# Designing a minibinder against a Bacteroidota response regulator

The target was a DNA-binding response regulator from Bacteroidota, possibly just one domain of it, and the starting design was a helical minibinder of 68 residues. All structures and binding outcomes here came from computation, and none was measured.

Target sequence: MIYCRIIIAESSDIMLNGIIELLQSKPHIEIKGKALRYNHLCALVETTPHDLVILGPMITERFSHQLMGYLVNRFPDIKIVQINLDDDEGIIFKKIQRVALSQVV

Starting design: PVERMKRLIRRAANAKFTKEDMEEVKEIVEEAKREGKEEEIKPNLRLFGAMLPFFIKKVKEMEKEKNN

Computed backbone of the complex, before any changes:
Amino acid sequence: MIYCRIIIAESSDIMLNGIIELLQSKPHIEIKGKALRYNHLCALVETTPHDLVILGPMITERFSHQLMGYLVNRFPDIKIVQINLDDDEGIIFKKIQRVALSQVV
Amino acid sequence: PVERMKRLIRRAANAKFTKEDMEEVKEIVEEAKREGKEEEIKPNLRLFGAMLPFFIKKVKEMEKEKNN
């Protein structure tokens, strides 16, 4: 079990709020910020205490490779979880745990 | 039934969900109940249910813009 502060980015406000609603049932997750656009996401990453960034399924299906490259280049230590439409909150939580521990090397 | 739900979820996320789409959701649920496959679509239904209040709010906002 890990306590995790997240920033969530999604291109659809309907989907963004749906994912937040699913995640609000989890006591180990704190949502520190939400962004619908790239520039807002970058501002949040720079200014907001967080442990990882979640990319919603509407971004993941369309922009994931290019966006990941920009984020990693600008923020070399960033940790990112990508959500698919198949993911329920349990799967999302497991993805968060895996990414949060990815630097254990 | 999972792929049908995923298509409908995408339509809701894009604010394109219709009354006919809602009827299809009801049909998918009824078919799953008859076939004992409710667990297969449960994750999709949970996401859809979480999105639905926000979709309804968005549609009402769009209707007010048309009336202005």

The binder met the target with helices 1 and 3. On helix 1, Lys6 and Arg10 lay against target Leu85 and formed salt bridges with target Asp86 and Glu61, respectively. Ala13 rested on target Met15 and Met58, its backbone hydrogen-bonded to target Ser12.

On helix 3, Leu47, Ala50, Met51, Phe54 and Phe55 covered a stretch of target helix from Ile14 to Leu22. Pro43 touched target Asp88, while Arg46 and Lys58 formed salt bridges with target Glu89 and Asp13, respectively. Each step altered the running best and was compared with it.

## Step 1: Pro43Phe + Phe54Ser

This pair on helix 3 was predicted to leave binding about the same. Pro43 had touched only target Asp88, whereas phenylalanine also reached Leu22, Glu89 and Ile92. Ser54 replaced ring packing against target Asn17 with a hydrogen bond, and binder Ile9 settled against target Leu85. The added contacts brought no net benefit, so the starting design stayed.

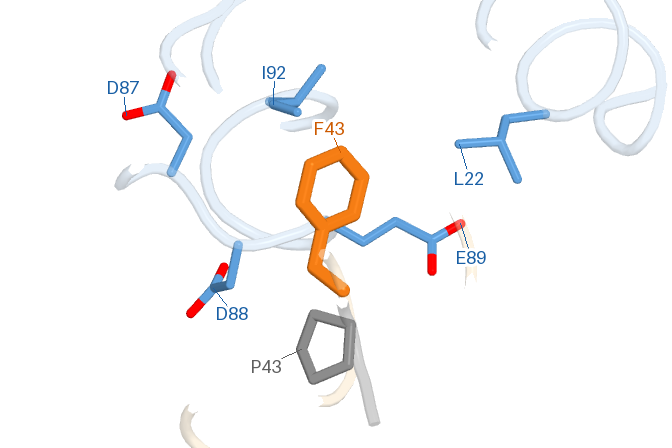
Pro43Phe near target Leu22, Asp88, Glu89 and Ile92, with the old side chain gray, the new one orange and target residues blue. Here and below, any dashes link polar atoms that lie close in one sampled model; the text follows the consensus of the predictions, so the two can differ.

## Step 2: Asn44Leu

With Asn44Leu, the binder was predicted to bind more tightly, and this became the running best. Both side chains at this helix 3 position only grazed target Leu85, so no new contact explained the gain. Leucine may have suited a hydrophobic neighbour better, and it generally favors helices more than asparagine does.

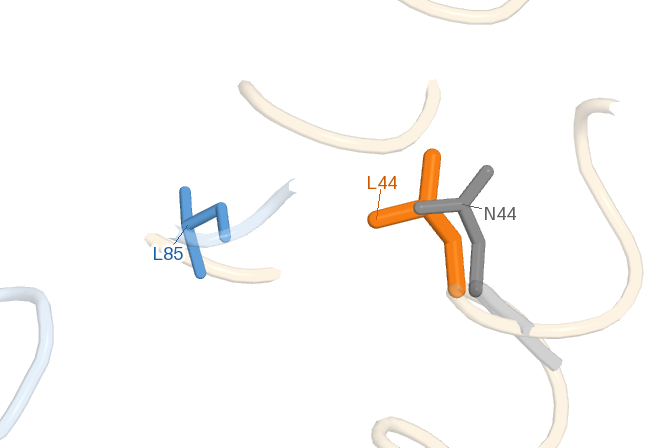
Asn44Leu beside target Leu85.

## Step 3: Ala13Leu + Arg46Glu

Together these substitutions were predicted to be severely damaging, and they were discarded. No reliable bound arrangement emerged. Leucine may have been too large for the space Ala13 occupied against target Met15 and Met58, while glutamate put a negative charge where Arg46 had paired with target Glu89. Either could have been responsible.

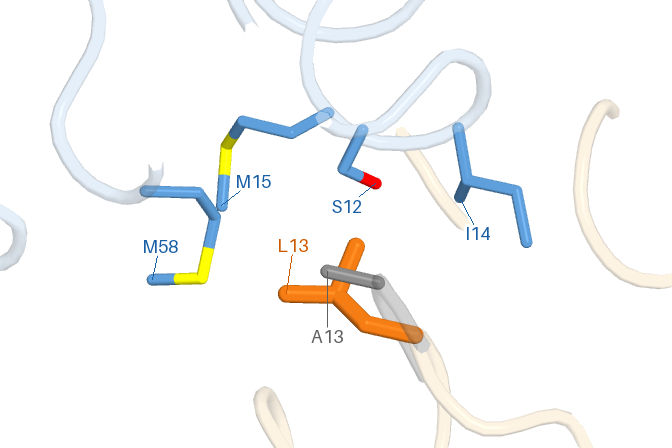
Ala13Leu with target Ser12, Ile14, Met15 and Met58.

## Step 4: Ile9Gln

The Ile9Gln variant was predicted to bind more weakly and was set aside. On helix 1, isoleucine had brushed target Met15 and Leu85, and glutamine kept only the light touch on Leu85. Added packing of binder Lys6 and Leu44 against target Asp86 did not compensate. A polar amide was probably a poorer match for these nonpolar neighbours.

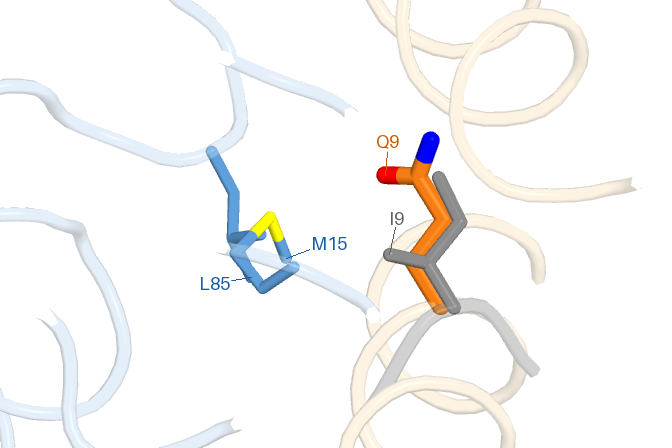
Ile9Gln near target Met15 and Leu85.

## Step 5: Arg46Ala + Phe54Val

This combination was predicted to be damaging and was not kept. Alanine gave up the salt bridge to target Glu89 and merely skimmed Leu22. Phe54 had lain against target Asn17 and Glu21, but valine reached only Asn17. Since serine at 54 had been accommodated in step 1, the lost salt bridge was the likelier cause, though neither substitution was isolated.

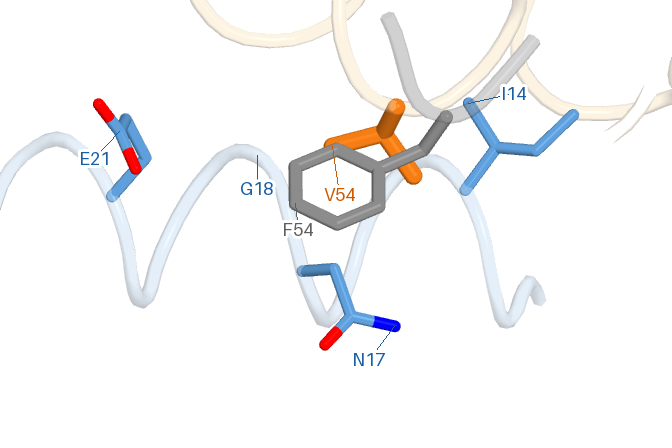
Phe54Val with target Ile14, Asn17, Gly18 and Glu21.

## Step 6: Lys6Ile + Ala13Leu

The binder carrying both was predicted to bind far more weakly, leaving the running best unchanged. Its placement on the target was too uncertain to interpret. Isoleucine could not reproduce the salt bridge from Lys6 to target Asp86. Leu13, shared with step 3, again suggested crowding near target Met15 and Met58, but both steps had also removed a salt bridge.

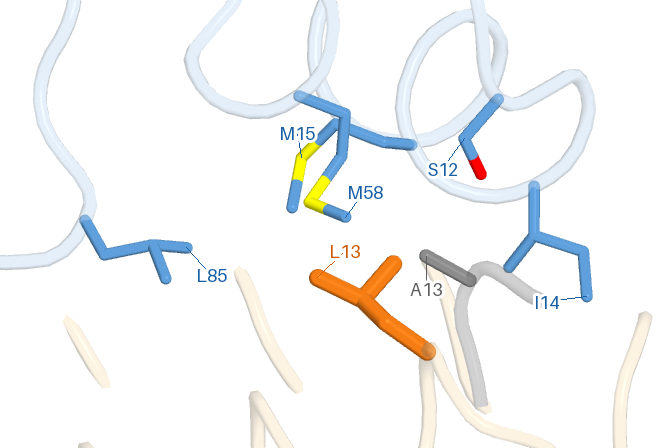
Ala13Leu among target Ser12, Ile14, Met15, Met58 and Leu85.

## Step 7: Phe54Tyr

Tyrosine at 54 was predicted to be tolerated, with no clear gain. It preserved the ring's packing against target Asn17 and Glu21 and added a hydrogen bond to Glu21. Exposed hydrogen bonds compete with water, which may explain why this one counted for little. The running best kept Phe54.

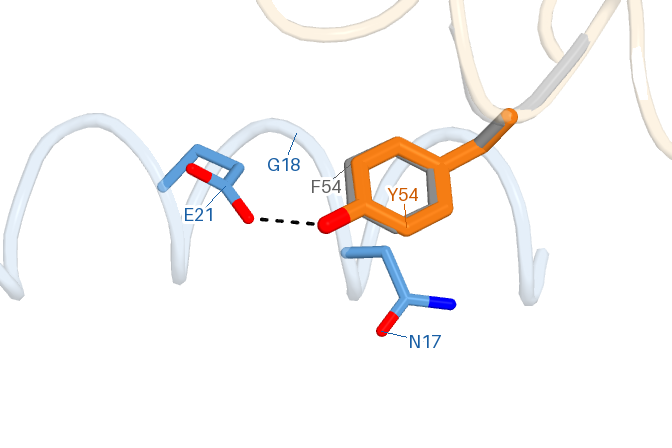
Phe54Tyr beside target Asn17, Gly18 and Glu21.

## Step 8: Ala12Leu

Ala12Leu was predicted to be advantageous and joined Leu44 in the running best. This helix 1 position made only glancing contact with target Ile14, before and after. The larger nonpolar side chain may have sheltered the edge of the interface or steadied the binder, but the contacts did not establish a cause.

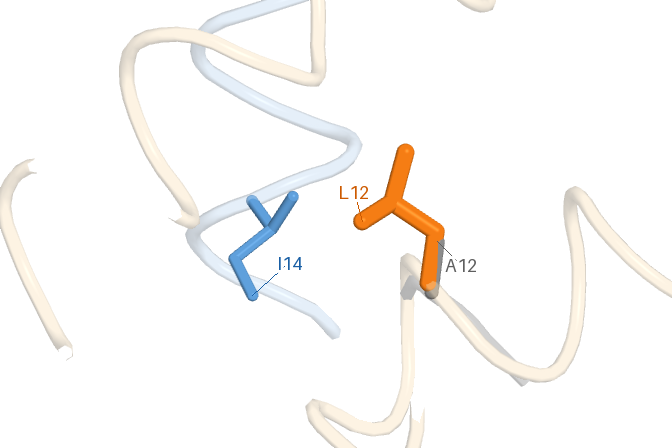
Ala12Leu next to target Ile14.

## Step 9: Phe54Tyr

With Leu12 now present, Phe54Tyr was predicted to make little difference and was not adopted. Both rings rested on target Asn17, and the hydrogen bond to Glu21 from step 7 did not appear. The hydroxyl seemed to have no fixed partner on this polar surface.

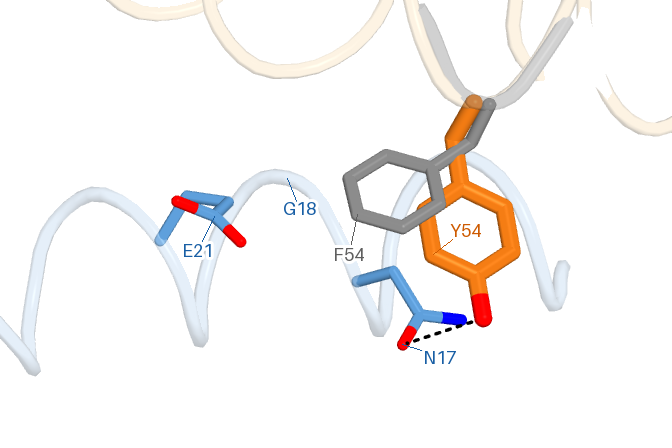
Phe54Tyr with target Asn17, Gly18 and Glu21.

## Step 10: Leu12Arg

Arginine at 12 was predicted to be highly damaging, so leucine stayed. Leu12 had lightly touched target Ile14, whereas the variant yielded no dependable model of the complex. Taken with step 8, this suggested that the position accepted nonpolar bulk but not a long, charged side chain, which is costly to shield from water.

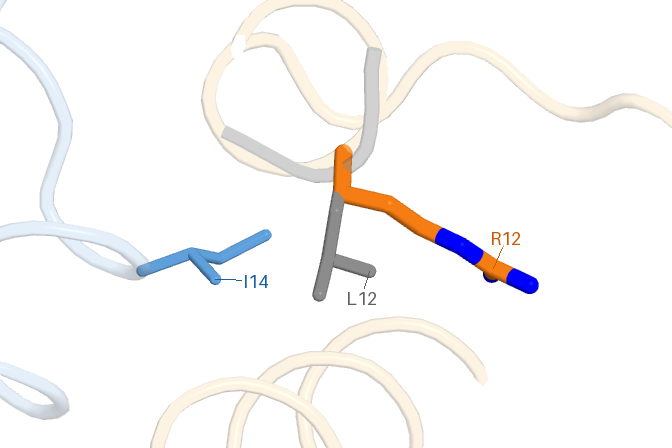
Leu12Arg near target Ile14.

## Step 11: Ala13Asn + Phe55Ile

This variant was predicted to bind much more weakly and was dropped. Asn13 stayed against target Met15 and Met58, touched Ser12, and hydrogen-bonded to Ser12 and the backbone of Met15. Ile55 rested on target Ile14 as phenylalanine had, and binder Leu44 moved against target Leu85. The contacts thus showed no obvious defect. Burying a larger, polar group at 13 or losing the ring at 55 may have outweighed the hydrogen bonding.

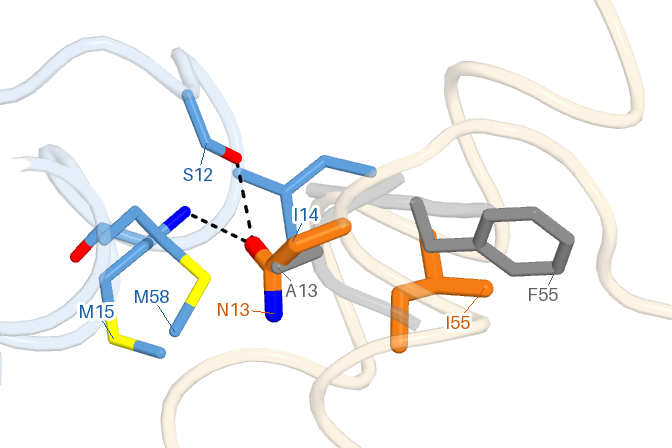
Ala13Asn + Phe55Ile with target Ser12, Ile14, Met15 and Met58.

## Step 12: Leu44Met

Methionine at 44 was predicted to be tolerated without improving binding, and Leu44 remained. It leaned on target Asp86, where leucine had grazed Leu85. Both residues are nonpolar and favor helices, so those properties may have mattered more than the exact contact.

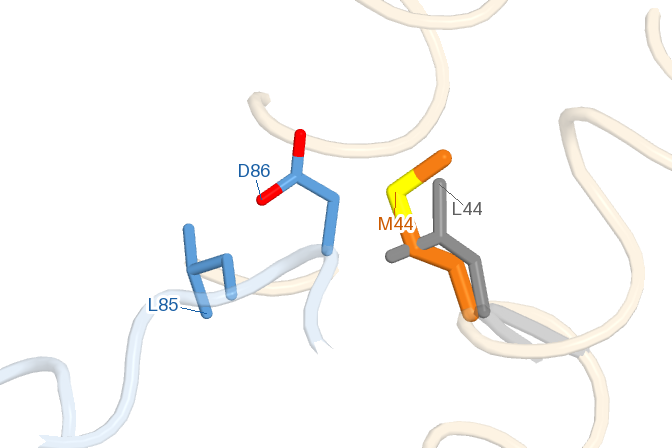
Leu44Met beside target Leu85 and Asp86.

## Step 13: Leu44Asp

With aspartate at 44, the binder was predicted to bind more weakly, and the substitution was rejected. The light touch on target Leu85 vanished with no lasting contact in its place, and packing against target Glu21 shifted from binder Ala50 to Phe54. Aspartate is a poor helix former and may also have been repelled by the target's acidic run from Asp86 to Glu89.

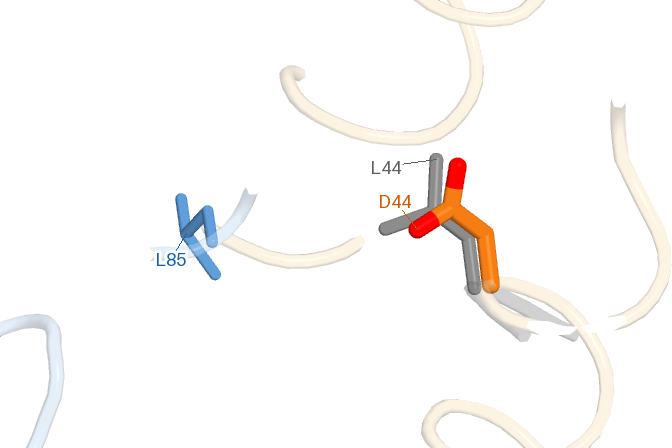
Leu44Asp near target Leu85.

## Step 14: Ala13Ile

On its own, Ala13Ile was predicted to be damaging, so alanine was retained. Isoleucine still lay against target Met15 and Met58, but the backbone hydrogen bond to Ser12 was lost. The branched side chain probably held helix 1 away from the target. A tight space here would also fit the leucine and asparagine variants.

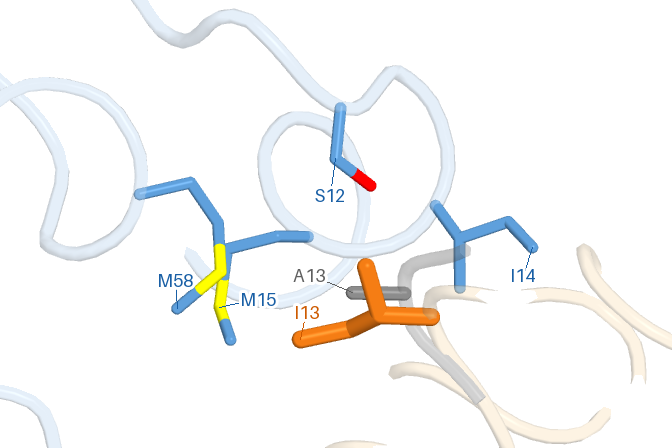
Ala13Ile with target Ser12, Ile14, Met15 and Met58.

## Step 15: Phe54Ser

Phe54Ser alone was predicted to be roughly neutral, and the running best stood. Serine exchanged the ring's packing against target Asn17 for a hydrogen bond to it, and also touched target Ile14. An aromatic ring therefore appeared dispensable here, at least when a polar contact replaced it.

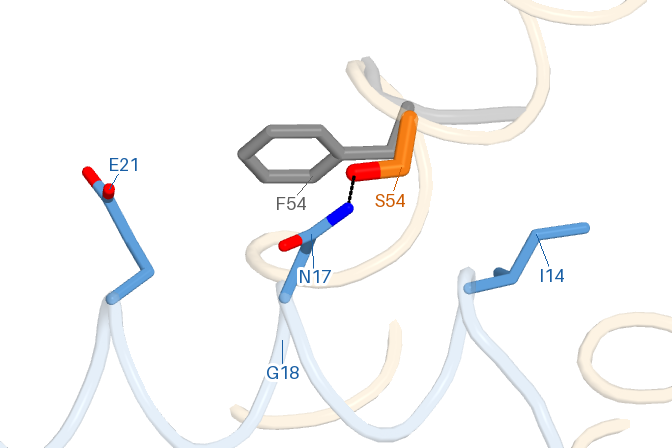
Phe54Ser among target Ile14, Asn17, Gly18 and Glu21.

## Step 16: Phe54Leu + Lys58Asp

These substitutions were predicted to be strongly damaging and were not carried forward. Leu54 only skimmed target Ile14 and Asn17. Asp58 lost both the lysine's salt bridge to target Asp13 and its packing against Ile14, while binder Arg10 gained contact with target Met58. Given the tolerance of position 54, the charge reversal near target Asp13 was the more plausible cause, although it was not tested alone.

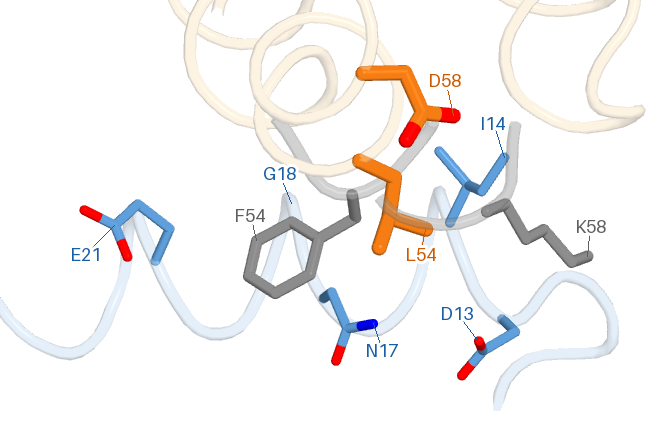
Phe54Leu + Lys58Asp with target Asp13, Ile14, Asn17, Gly18 and Glu21.

## Step 17: Ala15Gly + Phe54Tyr + Phe55Tyr + Met62Ile

The design with all four was predicted to bind more tightly and became the running best. Tyr54 kept contact with target Asn17, extended to Asp13 and Ile14, and hydrogen-bonded to Asp13. Tyr55 stayed on target Ile14, which binder Leu12 now met more fully. Gly15, in a loop, brushed target Ile14 as alanine had, and neither residue at 62 on helix 3 held a lasting target contact.

Closer packing around target Ile14 may have helped. Phe54Tyr alone had been neutral, however, and the gain could not be assigned to any one substitution.

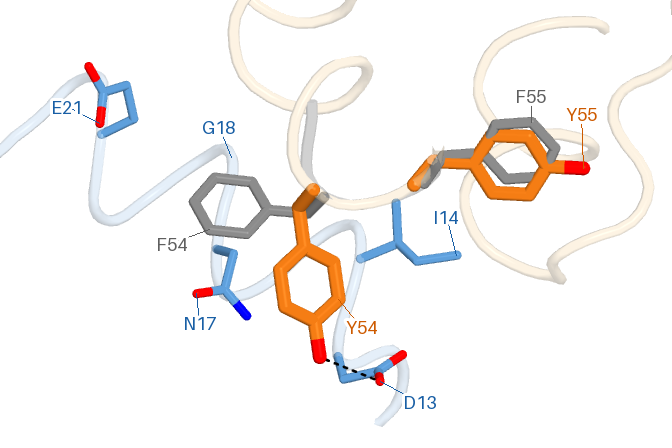
Phe54Tyr + Phe55Tyr near target Asp13, Ile14, Asn17, Gly18 and Glu21.

## Step 18: Pro1Met + Asn14Asp

This pair was predicted to be advantageous and was kept. Position 1, at the binder's terminus, made no sustained target contact with either residue. On helix 1, Asn14 had grazed target Met58, whereas aspartate formed a salt bridge with target Arg62. Binder Lys6 and Leu44 also gained packing against target Asp86. The new charge pair was the most direct explanation, though a contribution from Met1 could not be excluded.

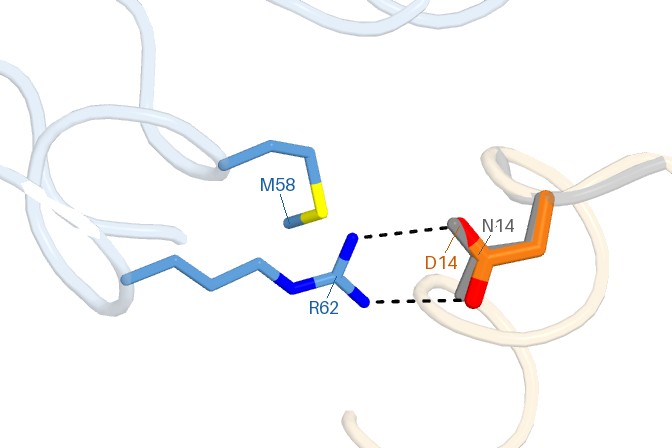
Asn14Asp beside target Met58 and Arg62.

## The best design

The design from step 18 was the best overall. It was predicted to bind far more tightly than the start, with a confidently modelled interface. It carried Pro1Met + Ala12Leu + Asn14Asp + Ala15Gly + Asn44Leu + Phe54Tyr + Phe55Tyr + Met62Ile.

Final sequence: MVERMKRLIRRLADGKFTKEDMEEVKEIVEEAKREGKEEEIKPLLRLFGAMLPYYIKKVKEIEKEKNN

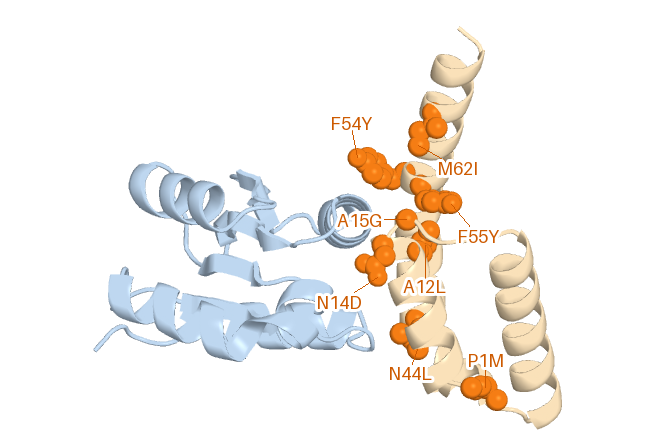
The whole final complex, with the target pale blue, the binder pale orange and side chains that differ from the start as orange spheres.

## What this target wants from a binder

The predictions favored a nonpolar core over target Ile14, Met15, Gly18 and Leu22, supplied by binder Leu47, Ala50 and Met51, though these were never varied. Alanine was preferred at binder position 13, where its small size probably let the backbone reach target Ser12. At the margins, the predictions favored isoleucine at 9, leucine at 12, and leucine or methionine at 44. Position 54 accepted phenylalanine, tyrosine or serine, and the best design placed tyrosines at both 54 and 55 against target Ile14.

Around this core, the favored designs matched the target's charges. Binder Lys6, Arg10, Arg46 and Lys58 faced target Asp86, Glu61, Glu89 and Asp13, respectively, and binder Asp14 faced target Arg62. Support for these pairs came from the modelled contacts and from combined substitutions, so their separate contributions remained uncertain.

The predictions argued against larger residues at binder position 13, glutamine at 9, arginine at 12, aspartate at 44 and, less directly, removing or reversing the positive charges at 6, 46 and 58.